Designing a Minibinder Against Translation Initiation Factor 3 Subunit K

The binder covered a largely helical surface of eukaryotic translation initiation factor 3 subunit K, where hydrophobic side chains lay among charged and polar ones. It had 65 residues and met this surface with two helices.

Target sequence: MASSFEQMRANVGKLLRGIDRYQFNPAYFQTNVTSQILLKALTNLPHTDFTLCKCMIDQTHQEERPIRQILYLGNLLETCHFQSFWVQRTLEENRELIDGITGFEDSVRKFICHVVGITYQTIEHRLLAEMLGDPLDTQVKVWMNKYGWTENEDGQIFIFNQEESVKPKNIVEKIDFESVSSIMATSQ

Starting binder: GRRRQLRRAAAIMFERFLRVFLSVLDDFLRRNAGSDDDDAEAMLPAMLNFLAPVYQRYQKFMKNN

The two are predicted to dock like this:
Amino acid sequence: MASSFEQMRANVGKLLRGIDRYQFNPAYFQTNVTSQILLKALTNLPHTDFTLCKCMIDQTHQEERPIRQILYLGNLLETCHFQSFWVQRTLEENRELIDGITGFEDSVRKFICHVVGITYQTIEHRLLAEMLGDPLDTQVKVWMNKYGWTENEDGQIFIFNQEESVKPKNIVEKIDFESVSSIMATSQ
Amino acid sequence: GRRRQLRRAAAIMFERFLRVFLSVLDDFLRRNAGSDDDDAEAMLPAMLNFLAPVYQRYQKFMKNN
């Protein structure tokens, strides 16, 4: 089939052409939609989509639950406090939020492996298991194999350097999202 | 100059935001294909209400710059 994303863009393009005539209710905040946007943006780490979405949404509601919980989870991931993130995931409220996004935990583990790949030349197997939220050690070998990491007899995992792979680079600009968002808000 | 940089930054920010928004909408449509659930029927208007103020702010900025 044509990409479902391309079909989605065509449908949203039609809706966006109607937005100039759409009358929105600015007093009505959509917590469920906002939560899904923020959680989805976290699946794209290390890209800064989460920071971007925080700046683009109405910031007066960021102190409210569940938004506050999502921002806390995002901060843990952005600061690489992975063990704390997995503890927070065990809380029922956070599990309900996370379970609403297909593949969220695997996206987090992918980000963790990215961080490990650029931080370590070797890592102890047990530490990697803790970082991946895998205390029973059921997934570590799967993730190691995905990145070509090998383990020696002493439980030390040799990291295959993934950042040496050649790939096209988009121009990455240092964008001050908060400054631009503030300027856009005052342009009314 | 500065105006061109601000316009470019705003366009990049909006486009990236829209990509996340579209990804959420796509997930919703895939999960609810053929569903008669009242919550599912309310989701598209809710997403439009979410997007509208962001898009209107972006449009006004691009018109003025």

Every structure and outcome described here was computed, and none was measured at the bench. Each variant was made from the best design so far, called the incumbent, and compared with it. The starting binder was the first incumbent.

The first variant was F61Y/N65D. Binder F61 lay against target I183, M184 and S187, while N65 had no steady partner. The pair sharply lowered predicted affinity. Y61 retained only I183, and D65 remained free. A hydroxyl may have suited this mostly nonpolar patch poorly, although the two mutations were not separated.

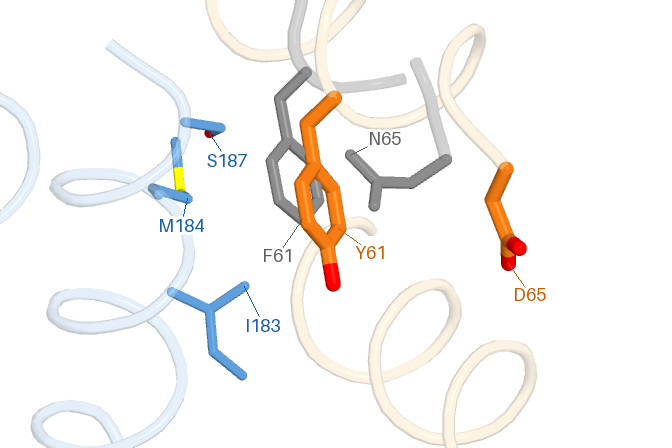
F61Y/N65D is shown near target I183, M184 and S187, with old side chains gray, new ones orange and target residues blue. In every panel, a dashed line is a polar contact in that particular model; only those that persist from model to model count as bonds in the text.

In R16H/M43V, binder R16 had formed a hydrogen bond with target T48 and a salt bridge with D49, and had leaned on L52. Binder M43 had touched target V33. For this variant, binding probably deteriorated greatly. The binder could no longer be placed reliably, so no new contacts could be read. Histidine lacks arginine's reach and dependable charge, and valine is shorter than methionine, so either could have been responsible.

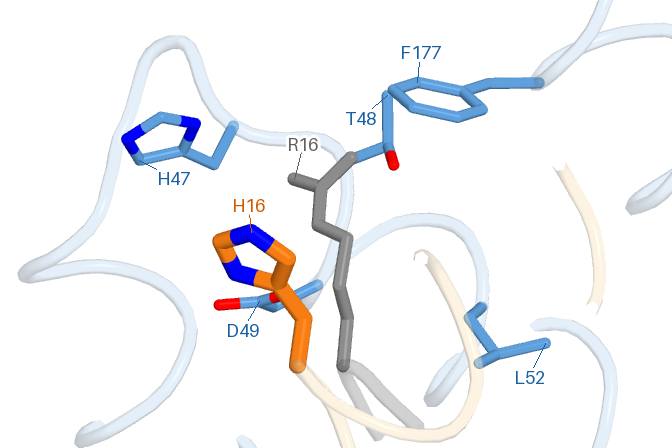
R16H is shown with target H47, T48, D49, L52 and F177.

L6V/L29M changed binder L6, which grazed target I183, and L29, which had no lasting contact. The mutations seemed to leave modelled affinity about where it was. V6 still grazed I183 and M29 found no partner, suggesting that neither position bore much load.

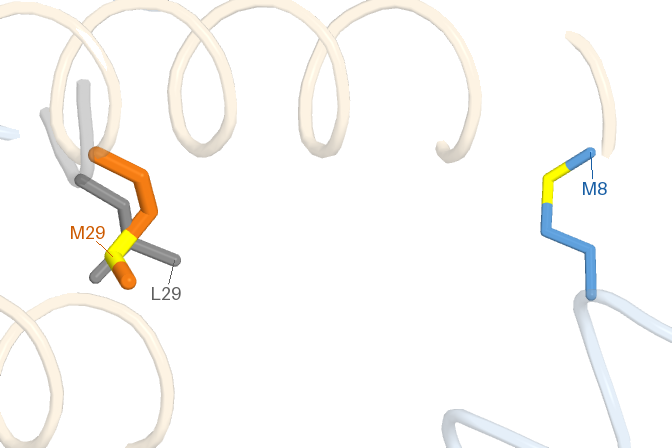
L29M is shown with target M8.

R8L/D27W replaced binder R8, which had no steady contact, and D27, which formed a salt bridge with target K40. According to the structural model, the pair greatly decreased binding. No dependable bound arrangement emerged. Exchanging a charge partner for a bulky indole was a plausible cause, but R8L might also have contributed.

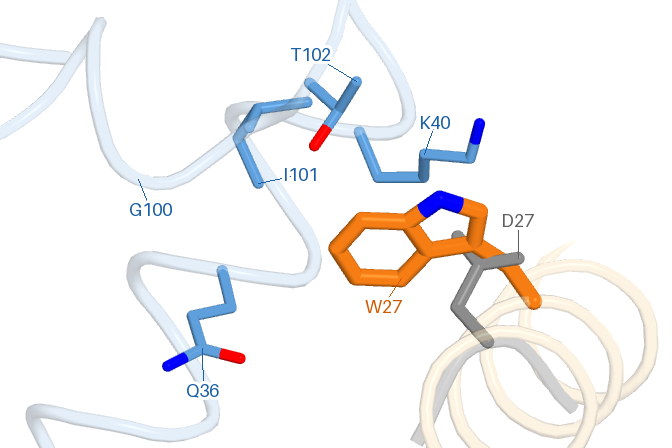
D27W is shown with target Q36, K40, G100, I101 and T102.

V24A shortened a binder side chain that nestled against target Q36, I37 and K40. This single mutation lowered predicted affinity steeply. A24 reached only K40, and binder R16 lost its packing on target L52. Valine's branched side chain apparently filled a space that alanine could not.

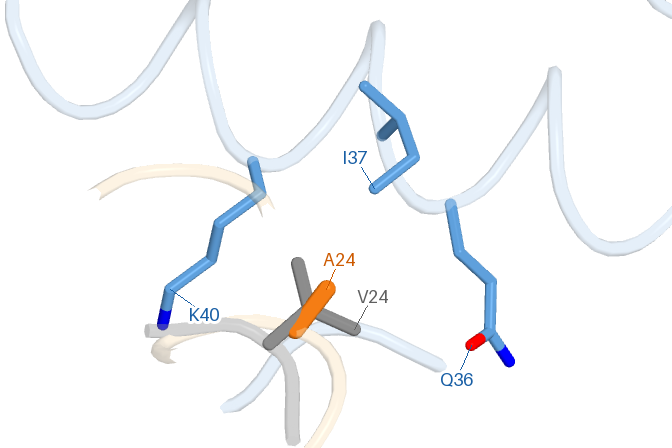
V24A is shown with target Q36, I37 and K40.

A52Y enlarged a binder residue that touched target F24. Predicted binding persisted essentially unchanged. Y52 rested on target L16 instead, and binder L18 and L48 gained contacts while P53 and Q56 lost target F24. The gains and losses may have cancelled.

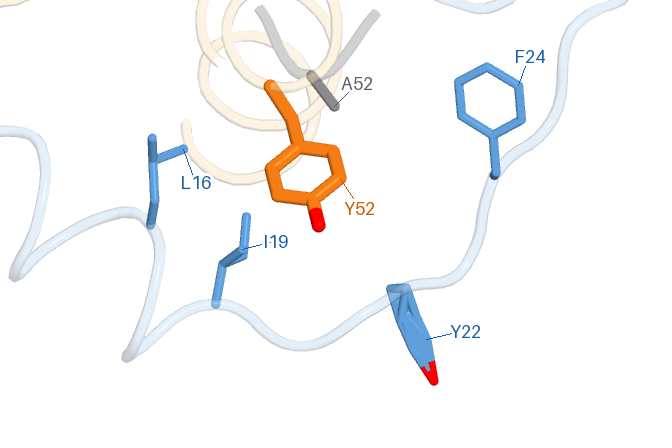
A52Y is shown with target L16, I19, Y22 and F24.

M47F put an aromatic ring where the binder's methionine met target V33. It appeared to leave computed affinity higher, and the variant became the incumbent. F47 kept the same partner, while binder N49 gained target Q30 and a few contacts elsewhere lapsed. The rigid ring may have covered the valine better than a flexible chain, though the contacts alone did not explain the gain.

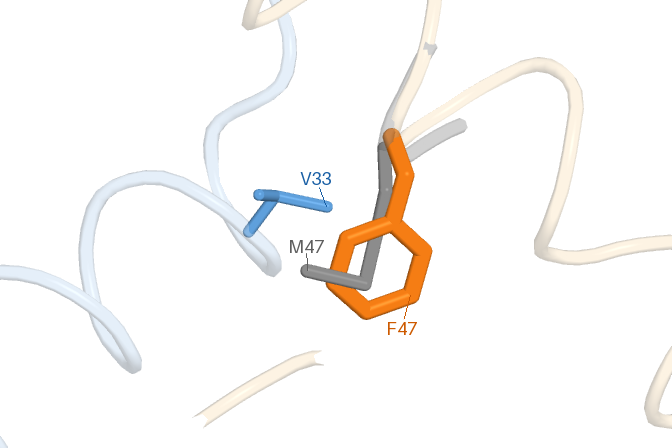
M47F is shown with target V33.

A42G removed a methyl group from a binder position with no steady target contact. In the model, binding was largely unaffected, and the incumbent stayed. G42 likewise touched nothing consistently, and glycine's usual cost to a helix was not evident.

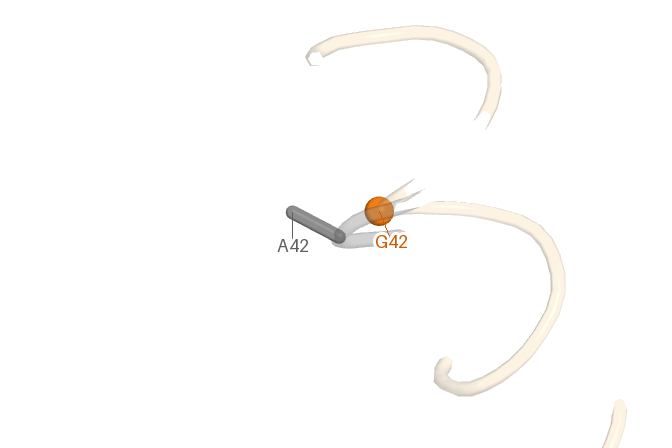
A42G is shown with no target residue close enough to draw.

R57M altered a binder arginine that donated a hydrogen bond to the backbone of target M56 and lay along M184 and A185. The mutation lowered predicted affinity. M57 only brushed target M56, M184 and Q188. Methionine's side chain cannot donate that bond, and new hydrophobic contacts elsewhere apparently did not compensate.

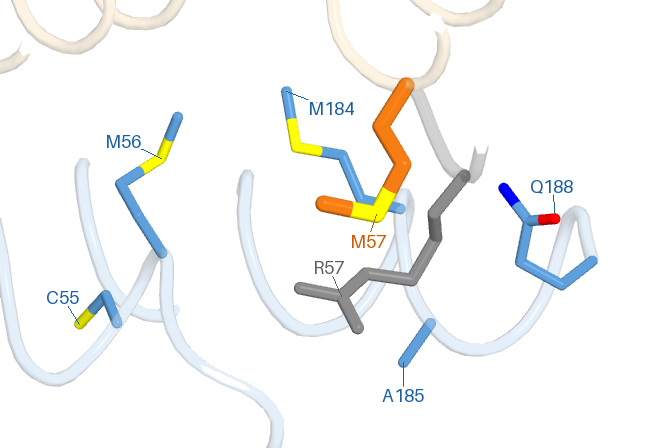
R57M is shown with target C55, M56, M184, A185 and Q188.

Y55R replaced a binder tyrosine that rested on target L16. Binding probably deteriorated severely. R55 still touched L16 and even formed a salt bridge with target D20, but binder N49 and F50 lost their packing on target Q30. An exposed ion pair may have been poor payment for the ring and the disturbed packing nearby.

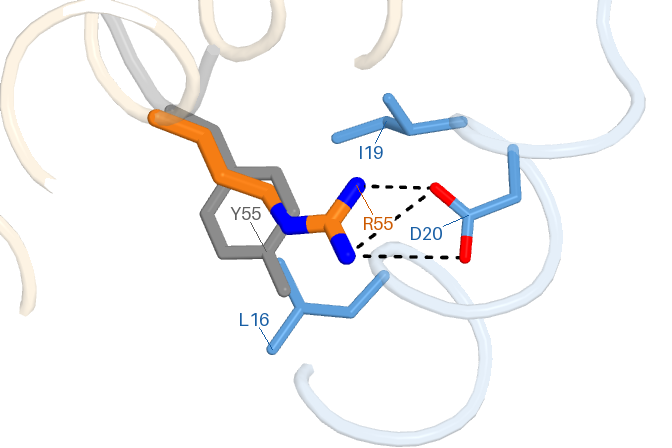
Y55R is shown with target L16, I19 and D20.

F21Y added a hydroxyl to a binder ring lying against target I37. It seemed to leave predicted affinity where it was. Y21 kept that contact, suggesting that the ring did the work and the hydroxyl had room.

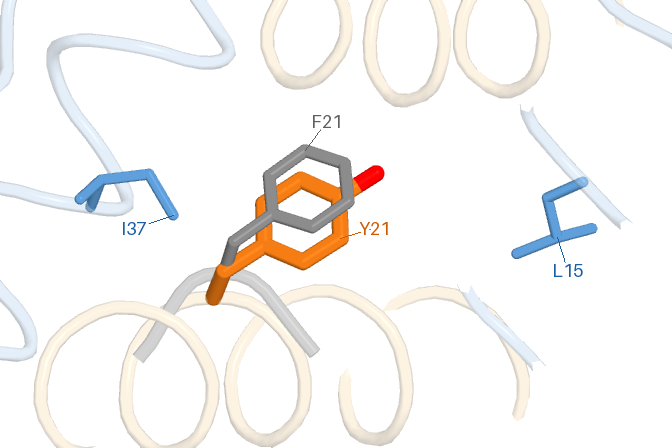
F21Y is shown with target L15 and I37.

A9I/N49E changed both helices. Binder A9 only skimmed target I175 and V180, while N49 touched target F24 and Q30 and hydrogen-bonded to the backbone of N25. According to the model, the pair increased binding, and it joined M47F in the incumbent. I9 settled against target D176 and V180, E49 hydrogen-bonded to Q30, and binder M13 gained target M56. Fuller packing, the new hydrogen bond or both could have accounted for the improvement.

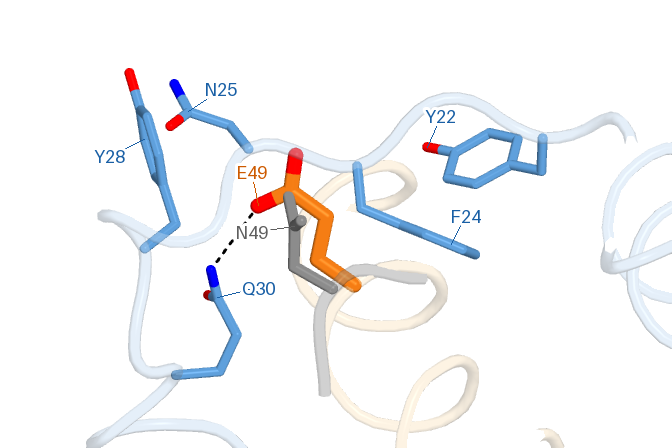
N49E is shown with target Y22, F24, N25, Y28 and Q30.

F17Y/L48F enlarged binder F17, which sat against target C53, M56 and I57, and L48, which touched target L15. Together they lowered predicted affinity markedly. Y17 exchanged I57 for target I37, while F48 spread across target V12, L15 and I19. Broader contact thus did not ensure a better fit. Burial of the hydroxyl or crowding by the new ring might have been at fault.

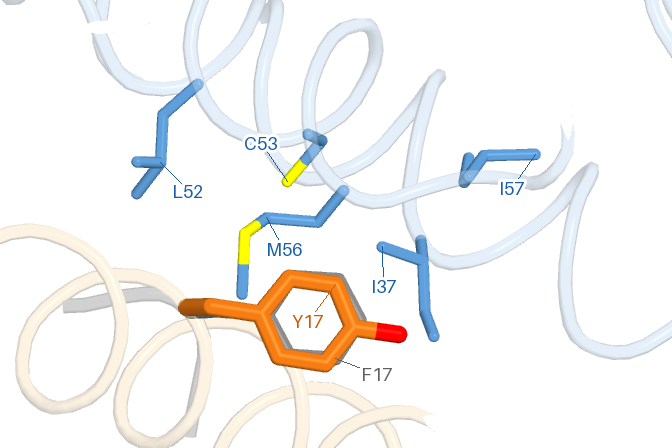
F17Y is shown with target I37, L52, C53, M56 and I57.

L22I rearranged a binder side chain that made only glancing contact with target V12. Binding probably persisted unchanged, and the incumbent was retained. I22 lay against target M8 and V12, but this patch seemed to offer little reward for the added contact.

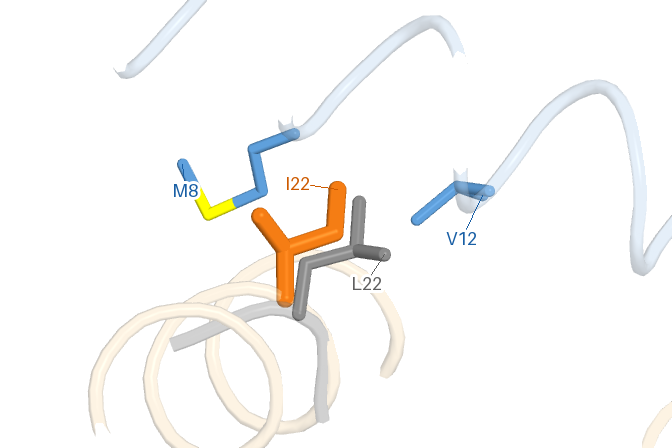
L22I is shown with target M8 and V12.

Q5R/L25V changed binder Q5, which had no steady partner, and L25, which grazed target V12. The pair appeared to leave computed affinity higher, and both mutations were carried forward. R5 formed a salt bridge with target D176, and V25 had no lasting contact. The binder also shifted on the target, with its D38 pairing with target R17 and its D39 with target R21. Better charge matching was a likely reason, but neither mutation could be credited alone.

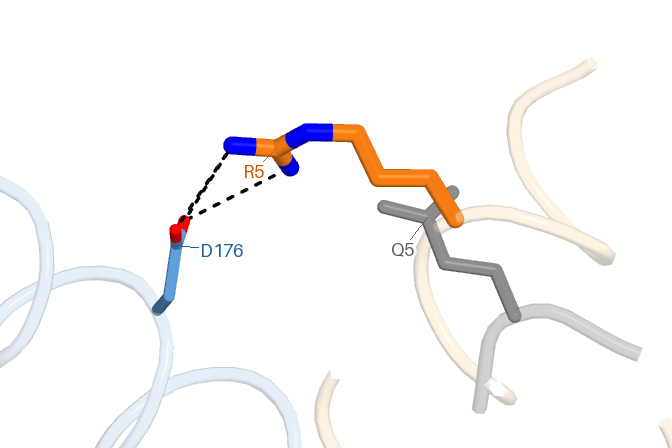
Q5R is shown with target D176.

R5V/F17W replaced binder R5, the partner of target D176, and F17, which now sat against target I37, C53 and M56. In the model, the pair decreased binding drastically. V5 had no steady contact, and W17 traded I37 for target L52. Binder M13 lost target M56, and binder D38 lost its salt bridge to target R17. The missing charge, the larger ring or both could have unsettled the interface.

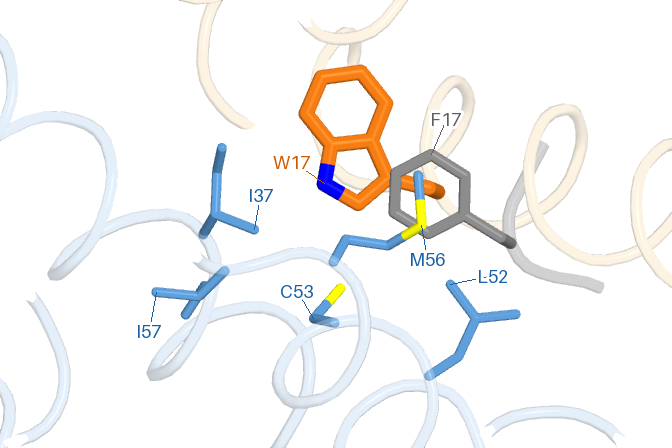
F17W is shown with target I37, L52, C53, M56 and I57.

The best design overall therefore carried Q5R/A9I/L25V/M47F/N49E. It was predicted to bind far better than the starting binder, and its interface was modelled with confidence.

Final binder: GRRRRLRRIAAIMFERFLRVFLSVVDDFLRRNAGSDDDDAEAMLPAFLEFLAPVYQRYQKFMKNN

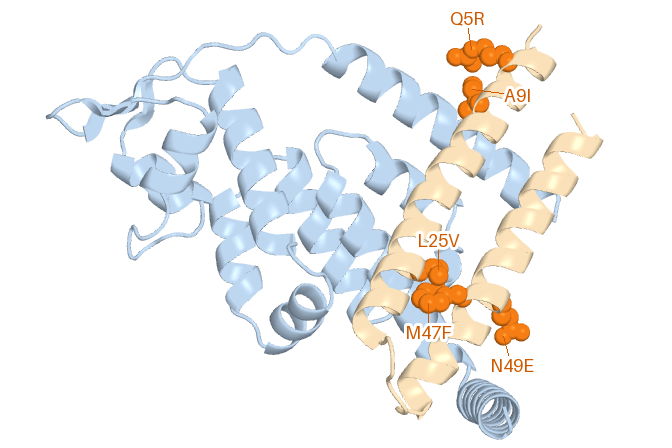
The final complex is shown with the target pale blue, the binder pale orange and the side chains that differ from the start as orange spheres.

The predictions favored a well-fitted hydrophobic core. Binder M13, F17, V20, F21 and V24 covered the target surface around I37, L52, C53 and M56, while binder F47 and F50 covered target V33, and binder I9 and F61 met target V180. Position 24 needed more bulk than alanine, position 47 did better with phenylalanine than methionine, and position 21 accepted either phenylalanine or tyrosine. Phenylalanine remained the safer choice at binder positions 17 and 61, although its replacements were tried only alongside other mutations.

Around this core, the predictions favored complementary polar groups. Binder R5 faced target D176, binder R16 reached target T48, D49 and E173, and binder R57 bonded to the backbone of target M56. On the acidic side, binder D27 met target K40, and binder D36, D38 and D39 met target K14, R17 and R21, respectively. Binder E49 ended up hydrogen-bonded to target Y22. The changes to avoid were shrinking binder V24, removing the hydrogen bond donor at position 57 and trading Y55 for arginine, and probably also enlarging F17 or giving up the charges at positions 5, 16 and 27.